A binder for this site on a Prunus threonine-tRNA ligase (mitochondrial 1-like, possibly a single domain of it) faces a mixed chemical problem. The surface combines basic side chains, an acidic loop residue, neutral polar groups and a few valines. Covering it means taking water away from polar atoms, which then need other partners.

The target sequence: VLLSVCLLYCWNTTKGNGPSGLVHVRQIVCPVSHTALPYALQVRDQLHQAGYYVDVDTSDKTIQKKVRQAQMAQYNYILVVGAEEVQNGQVSVRVRDKGDVTVMSMEGLLQHFKDQVEAFH

The starting design, an 87-residue minibinder: ELSFWDKYDKFDDAVMDVAKSSDDSSEKERKALENIIKDADDLEEELEKLEEDEDIDEWMKKTMTKFFKKMKKAKDPKDVRKILFGD

In silico complex, binder last:
Amino acid sequence: VLLSVCLLYCWNTTKGNGPSGLVHVRQIVCPVSHTALPYALQVRDQLHQAGYYVDVDTSDKTIQKKVRQAQMAQYNYILVVGAEEVQNGQVSVRVRDKGDVTVMSMEGLLQHFKDQVEAFH
Amino acid sequence: ELSFWDKYDKFDDAVMDVAKSSDDSSEKERKALENIIKDADDLEEELEKLEEDEDIDEWMKKTMTKFFKKMKKAKDPKDVRKILFGD
């Protein structure tokens, strides 16, 4: 997709206020199990449509291993989705430099990223 | 020496192998299940001794502890699949 290519080319740039102030932020959606995978892909698609580059871990691993591997790969946002998140339309958001996990609706997540872009300047 | 995560990776592979079994009641699968239950118990004990850090925070300790406790109660590969996938 054109937006994904644009985000890739902006990977190591310090250019000014583009449409996505989070272009340098690596994000991954980690479904707790394969039963949450359709929802994880939906989350990725909504974030892609908003202009954010987001990976999905589709591997057959426990969620603990997926999160560990995402931490080792230095993802800035690790988005965990399990049965509760699927049922409630939510995402558990883990930010690399913070010790806390925050549960957000999909709308709240999009607003969070919009706020981060606006704060970036 | 083998780190907690090296041991967990081997355990994770074994759990997934049991979950993928097509023969839930074979002697081979029963032994595999007994091994992962023992490993879950050993890993839970080791996890309790680890100090929290950037790799193992409070959320991870709570989540892994719940997972190990559920796995120790598994009676057959069907239980393992339920723990992993939720049916």
């Amino acid at each position: 997709v054109l937006l994904s290519v644009c985000l890739l080319y902006c990977w190591n740039t310090t250019k000014g206020n583009g449409p996505s102030g989070l272009v340098h932020v690596r994000q991954i959606v980690c479904p707790v199990s394969h039963t949450a995978l359709p929802y994880a892909l939906q989350v990725r698609d909504q974030l892609h449509q908003a202009g954010y580059y987001v990976d999905v871990d589709t591997s057959d691993k426990t969620i603990q291993k997926k999160v560990r591997q995402a931490q080792m790969a230095q993802y800035n946002y690790i988005l965990v989705v399990g049965a509760e998140e699927v049922q409630n339309g939510q995402v558990s958001v883990r930010v690399r430099d913070k010790g806390d996990v925050t549960v957000m609706s999909m709308e709240g997540l999009l607003q969070h990223f919009k706020d981060q872009v606006e704060a970036f300047h | 020496e083998l780190s907690f995560w090296d041991k967990y990776d081997k355990f994770d592979d074994a759990v997934m192998d049991v979950a993928k079994s097509s023969d839930d009641s074979s002697e081979k699968e029963r032994k595999a299940l007994e091994n992962i239950i023992k490993d879950a118990d050993d890993l839970e004990e080791e996890l309790e001794k680890l100090e929290e850090d950037e790799d193992i925070d409070e959320w991870m300790k709570k989540t892994m502890t719940k997972f190990f406790k559920k796995m120790k109660k598994a009676k057959d590969p069907k239980d393992v699949r339920k723990i992993l996938f939720g049916d």

All structures and outcomes here are computed, and none has been measured in an experiment.

The binder initially meets the target mainly through helices 1 and 3, with a small contribution from helix 4. Each trial is compared with the parent, the best design up to that point.

Trial 1 is W5M/Y8F, in helix 1. The binder's Trp5 rests against the target's Arg68, while its Tyr8 hydrogen-bonds to the target's Thr62 and Gln64. Predicted binding is sharply reduced, and no reliable bound arrangement emerges. Phenylalanine lacks the hydroxyl, and methionine offers arginine no flat ring. Either loss could be responsible.

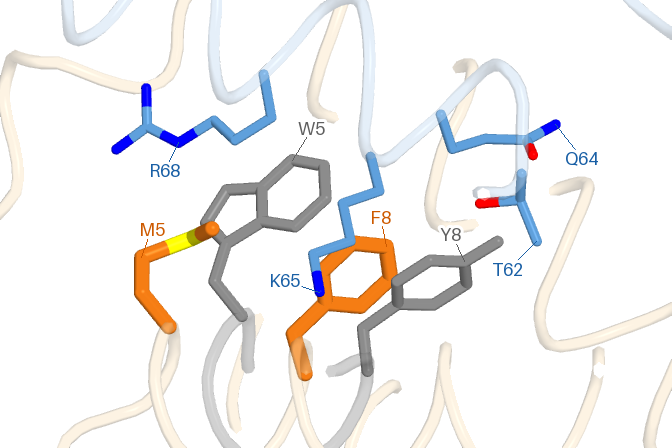
W5M/Y8F near the target's Thr62, Gln64, Lys65 and Arg68, with old side chains in gray, new ones in orange and target residues in blue. These views use one predicted model apiece and draw its polar contacts as dashes; a bond that most other predictions lack is treated as absent in the text.

Trial 2 makes D9Q/W59D. The binder's Asp9, in helix 1, grazes the target's Lys65, and its Trp59, in helix 3, lies on the target's Val67 and Val101. The pair is expected to hurt badly, leaving the binder's placement uncertain. A small, charged aspartate is a poor cover for valines, though removing the acid near the lysine may also contribute.

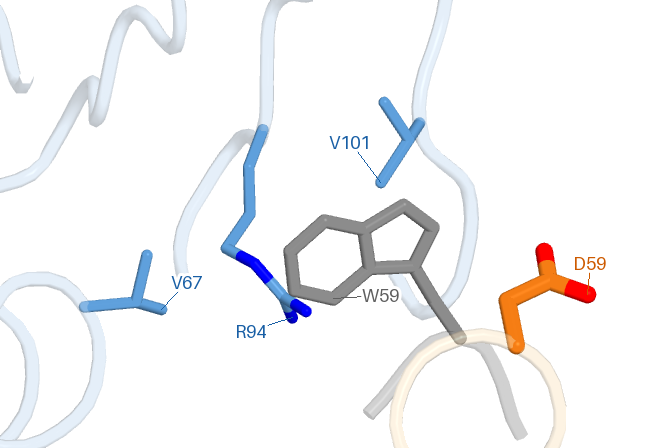
W59D, overlaid on the parent's pose, with the target's Val67, Arg94 and Val101.

Trial 3 tries L2M/F85R. The binder's Leu2, near the N-terminus, has no lasting target contact, and its Phe85, in helix 4, touches the target's His34. Predicted binding is improved, and this design becomes the parent. Met2 stays off the interface, while Arg85 lies against the target's Ser33 and Thr35. A long polar side chain plausibly suits these hydroxyl-bearing neighbours, although the edits are not tested separately.

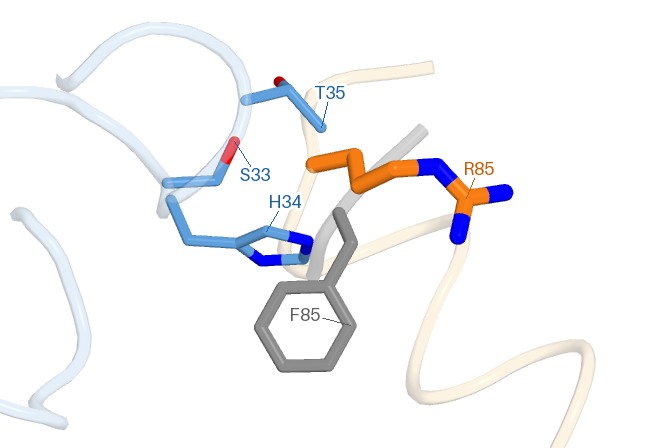
F85R beside the target's Ser33, His34 and Thr35.

Trial 4 is T63Q, at a helix 3 threonine that packs against the target's Gln64. The edit is expected to hurt. The new glutamine only brushes that residue, and the binder's Met60 loses it too, although Trp59 gains contact with the target's Arg94. The longer side chain seems to loosen the local packing in this parent.

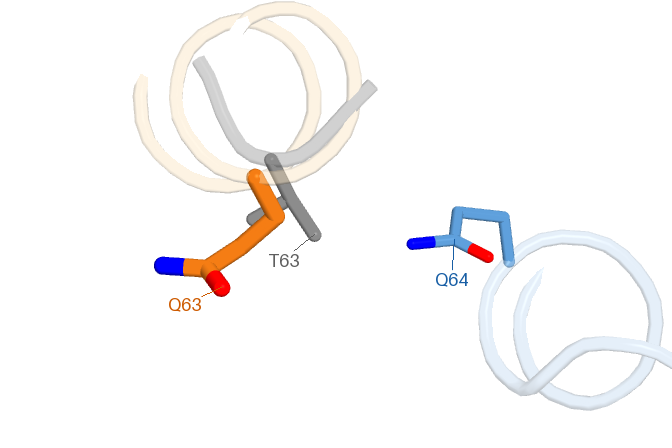
T63Q next to the target's Gln64.

Trial 5 combines K20E/M64F. The binder's Lys20, in helix 1, forms a salt bridge with the target's Asp60, and its Met64, in helix 3, contacts the target's Gln64. Predicted binding is greatly reduced. Glu20 now puts a negative charge beside the target's aspartate, a likely source of repulsion. Phe64 keeps its contact, but the binder's Met60 shifts from the target's Gln64 and Val67 to Gln71, so disturbed packing may add to the cost.

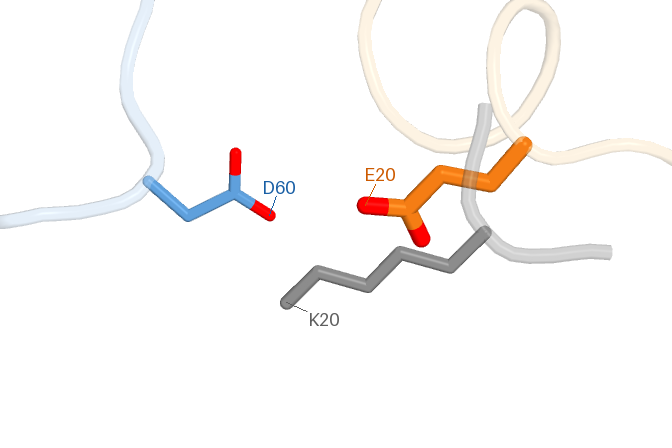
K20E beside the target's Asp60.

In trial 6, W5Y/Y8L replaces the binder tryptophan lying on the target's Arg68 and the tyrosine that bonds to the target's Thr62 and rests on Gln64. This is expected to hurt severely, and the model finds no dependable pose. A smaller ring at position 5 may be insufficient, or position 8 may need the hydrogen bond that leucine cannot make.

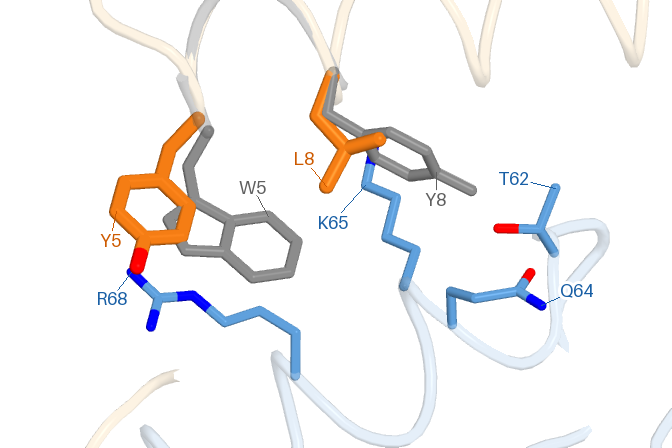
W5Y/Y8L, overlaid on the parent's pose, with the target's Thr62, Gln64, Lys65 and Arg68.

Trial 7 is W5M/D9L. In the parent, the binder's Trp5 contacts the target's Arg68, and its Asp9 forms a salt bridge with the target's Lys65. Predicted binding is again much reduced, with no trustworthy complex. Both a ring and a charge are gone from helix 1. Trp5 is the common loss in trials 1, 6 and 7, which suggests it matters, but it is never changed alone.

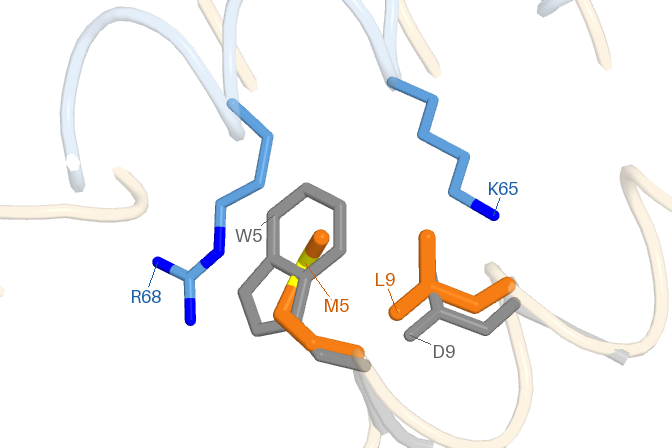
W5M/D9L, overlaid on the parent's pose, with the target's Lys65 and Arg68.

Trial 8 makes M16L/L84M. The binder's Met16, in helix 1, lies along the target's Asp60 and Lys61, while its Leu84, in helix 4, skims the target's Val32, Ser33 and Thr62. The result is a large reduction in predicted binding. Leu16 keeps only the aspartate contact, Met84 stays marginal, and the binder's Lys20 no longer packs on that aspartate. Branched leucine may follow this loop less well than methionine, though these modest changes do not fully explain the drop.

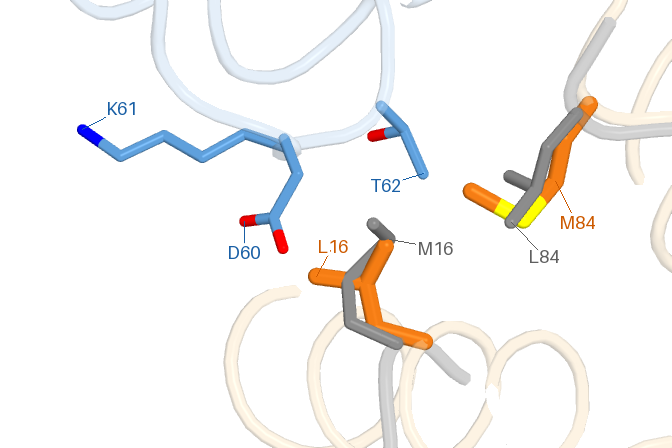
M16L/L84M near the target's Asp60, Lys61 and Thr62.

Trial 9 pairs R30K/F67Y. The binder's Arg30, in helix 2, makes no consistent target contact, and its Phe67, in helix 3, rests on the target's Thr62 and Gln64. These edits are expected to hurt greatly, and the bound position becomes uncertain. The added hydroxyl might fit poorly here, or the lysine might affect the binder's own fold. The contacts cannot settle which.

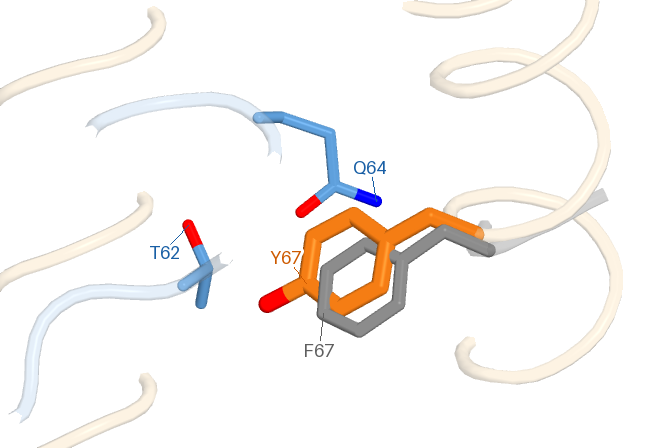
F67Y near the target's Thr62 and Gln64.

Trial 10 is L84R alone, replacing the leucine that lightly touches the target's Val32, Ser33 and Thr62. Predicted binding is improved, and the edit is carried forward. Arg84 forms a salt bridge with the target's Asp60 and a hydrogen bond to its backbone. Arginine's reach and multiple donors probably suit this loop. The gain comes even though the binder's Asp12 loses its bonds to the target's Thr62 and its Glu54 comes near the like-charged Asp97 of the target.

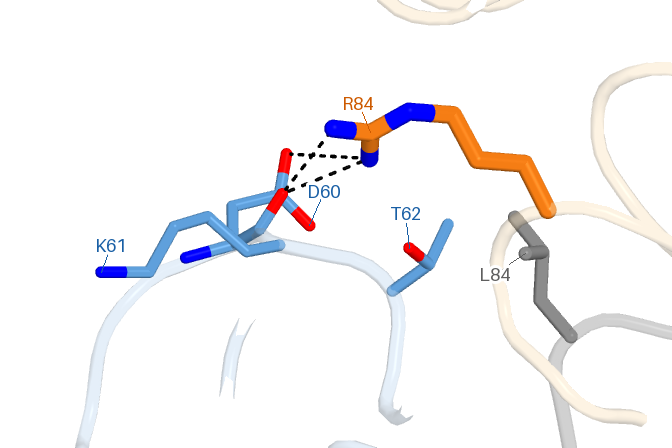
L84R with the target's Asp60, Lys61 and Thr62.

Trial 11, F67M, replaces the binder ring that lies against the target's Thr62 and Gln64. Predicted binding is reduced. Met67 holds no stable target contact, and the binder's Tyr8 shifts its packing from the target's Gln64 to Lys65. A rigid ring appears to fill this space better than a flexible chain.

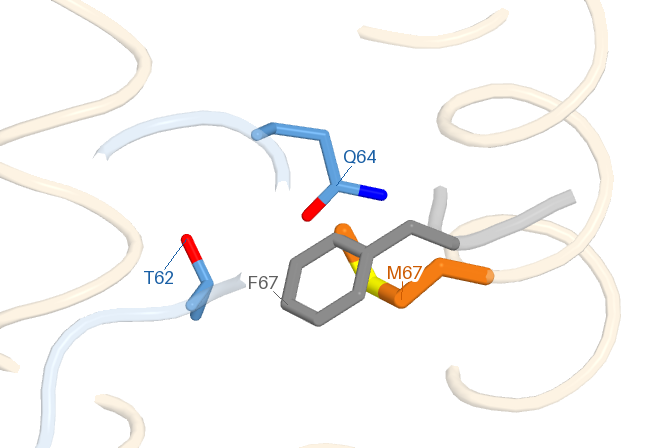
F67M near the target's Thr62 and Gln64.

Trial 12 is D9E/F67Y. Here the binder's Asp9 only grazes the target's Lys65, and its Phe67 contacts the target's Thr62 and Gln64. Predicted binding is essentially unchanged, so the parent stays. Glu9 reaches the lysine for a salt bridge, but Tyr67 makes only faint contact and the binder's Arg84 loses its salt bridge. Gains and losses may cancel. Tyrosine is tolerated in this setting, so trial 9 does not rule it out.

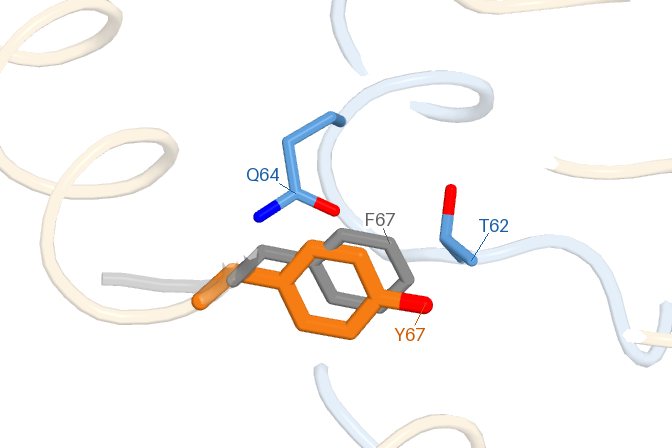
F67Y with the target's Thr62 and Gln64.

Trial 13, R84K, changes the binder arginine that pairs with both the side chain and backbone of the target's Asp60. Predicted binding is strongly reduced. Lys84 keeps the backbone hydrogen bond but not the salt bridge. The binder's Asp12 regains the target's Thr62, while its Asp55 loses the target's Arg68. Positive charge alone is apparently insufficient. Since trial 12 loses the same Asp60 bridge without a net cost, arginine's broad, flat end group may matter as well.

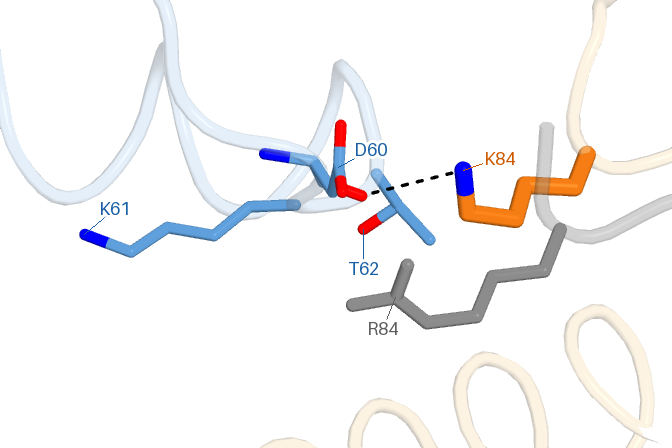
R84K with the target's Asp60, Lys61 and Thr62.

Trial 14 makes F4M/D55E. The binder's Phe4, in helix 1, has no regular target contact, and its loop residue Asp55 forms a salt bridge with the target's Arg68. The pair is expected to help, and it gives the new parent. Neither new side chain holds on to the target. Elsewhere, the binder's Trp5 and Thr63 gain contact with the target's Gln64, the latter by a backbone hydrogen bond, and its Tyr8 reaches the target's Lys65. The binder's Met64 and Phe67 lose some packing, and its Glu54 leaves the target's Asp97. The benefit may come from this resettling, and cannot be assigned to either edit.

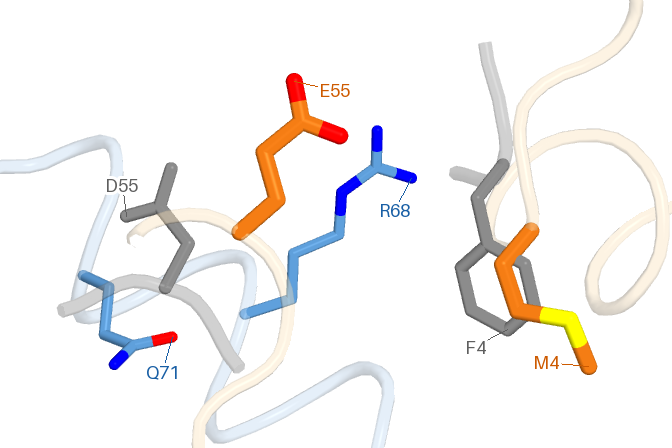
F4M/D55E, with the target's Arg68 and Gln71.

Trial 15 applies D9E/F67Y to this parent, whose Asp9 forms a salt bridge with the target's Lys65 and whose Phe67 just brushes the target's Thr62 and Gln64. Predicted binding stays about the same, and the edits are not kept. Glu9 preserves the bridge and Tyr67 remains peripheral, so both seem to do much the same job as before.

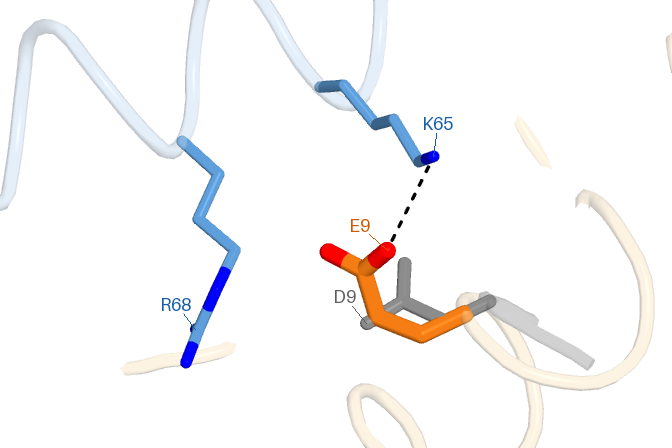
D9E near the target's Lys65 and Arg68.

Trial 16 is L50I/T63Q. The binder's Leu50 sits in a loop with no persistent target contact, and its Thr63 makes a backbone hydrogen bond with the target's Gln64. Predicted binding is unchanged, and the parent is retained. Ile50 stays off the interface, while Gln63 keeps the bond and adds packing. Bonds through the backbone can survive a side-chain swap, which may explain the contrast with trial 4, although the accompanying edit could also matter.

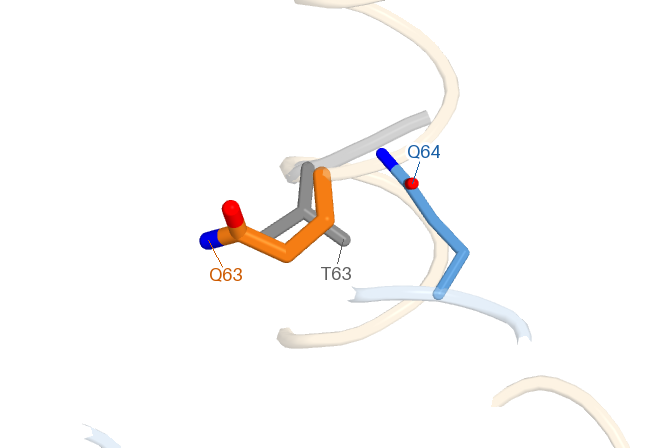
T63Q beside the target's Gln64.

The best design overall comes from trial 14 and carries L2M/F4M/D55E/L84R/F85R. Its modelled interface is confident, and its predicted binding is greatly improved over the start.

The final sequence: EMSMWDKYDKFDDAVMDVAKSSDDSSEKERKALENIIKDADDLEEELEKLEEDEEIDEWMKKTMTKFFKKMKKAKDPKDVRKIRRGD

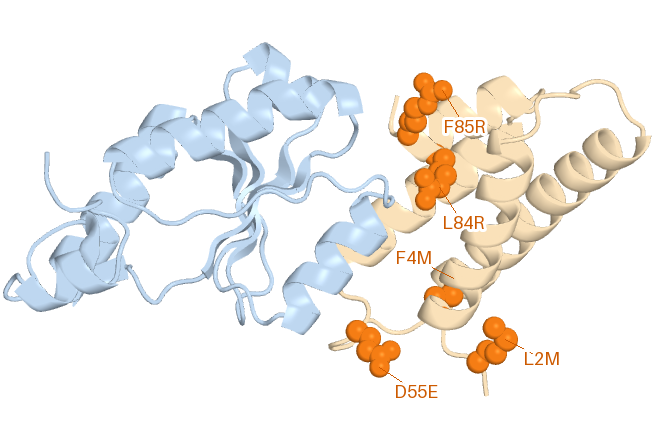
The final complex, with the target in pale blue, the binder in pale orange and side chains that differ from the start as orange spheres.

The predictions favor a binder built around the target's stretch from Asp60 to Arg68. On binder helix 1, that means a large ring, Trp5, against the target's Gln64 and Arg68, and a hydrogen-bonding ring, Tyr8, for the target's Thr62 and Gln64. Acids at binder positions 9 and 12 meet the target's Lys65, with either aspartate or glutamate apparently acceptable at 9. The binder's Trp59 and Met60 cover the target's valine patch, and its Asp57 pairs with the target's Arg94. Much of this rests on contacts and paired edits. Single edits give firmer support for arginine at binder position 84, facing the target's Asp60 loop, and for phenylalanine over methionine at 67.

The predictions argue against stripping the rings from helix 1, putting a charge on the valines, placing an acid beside the target's Asp60, or treating lysine as equivalent to arginine at position 84.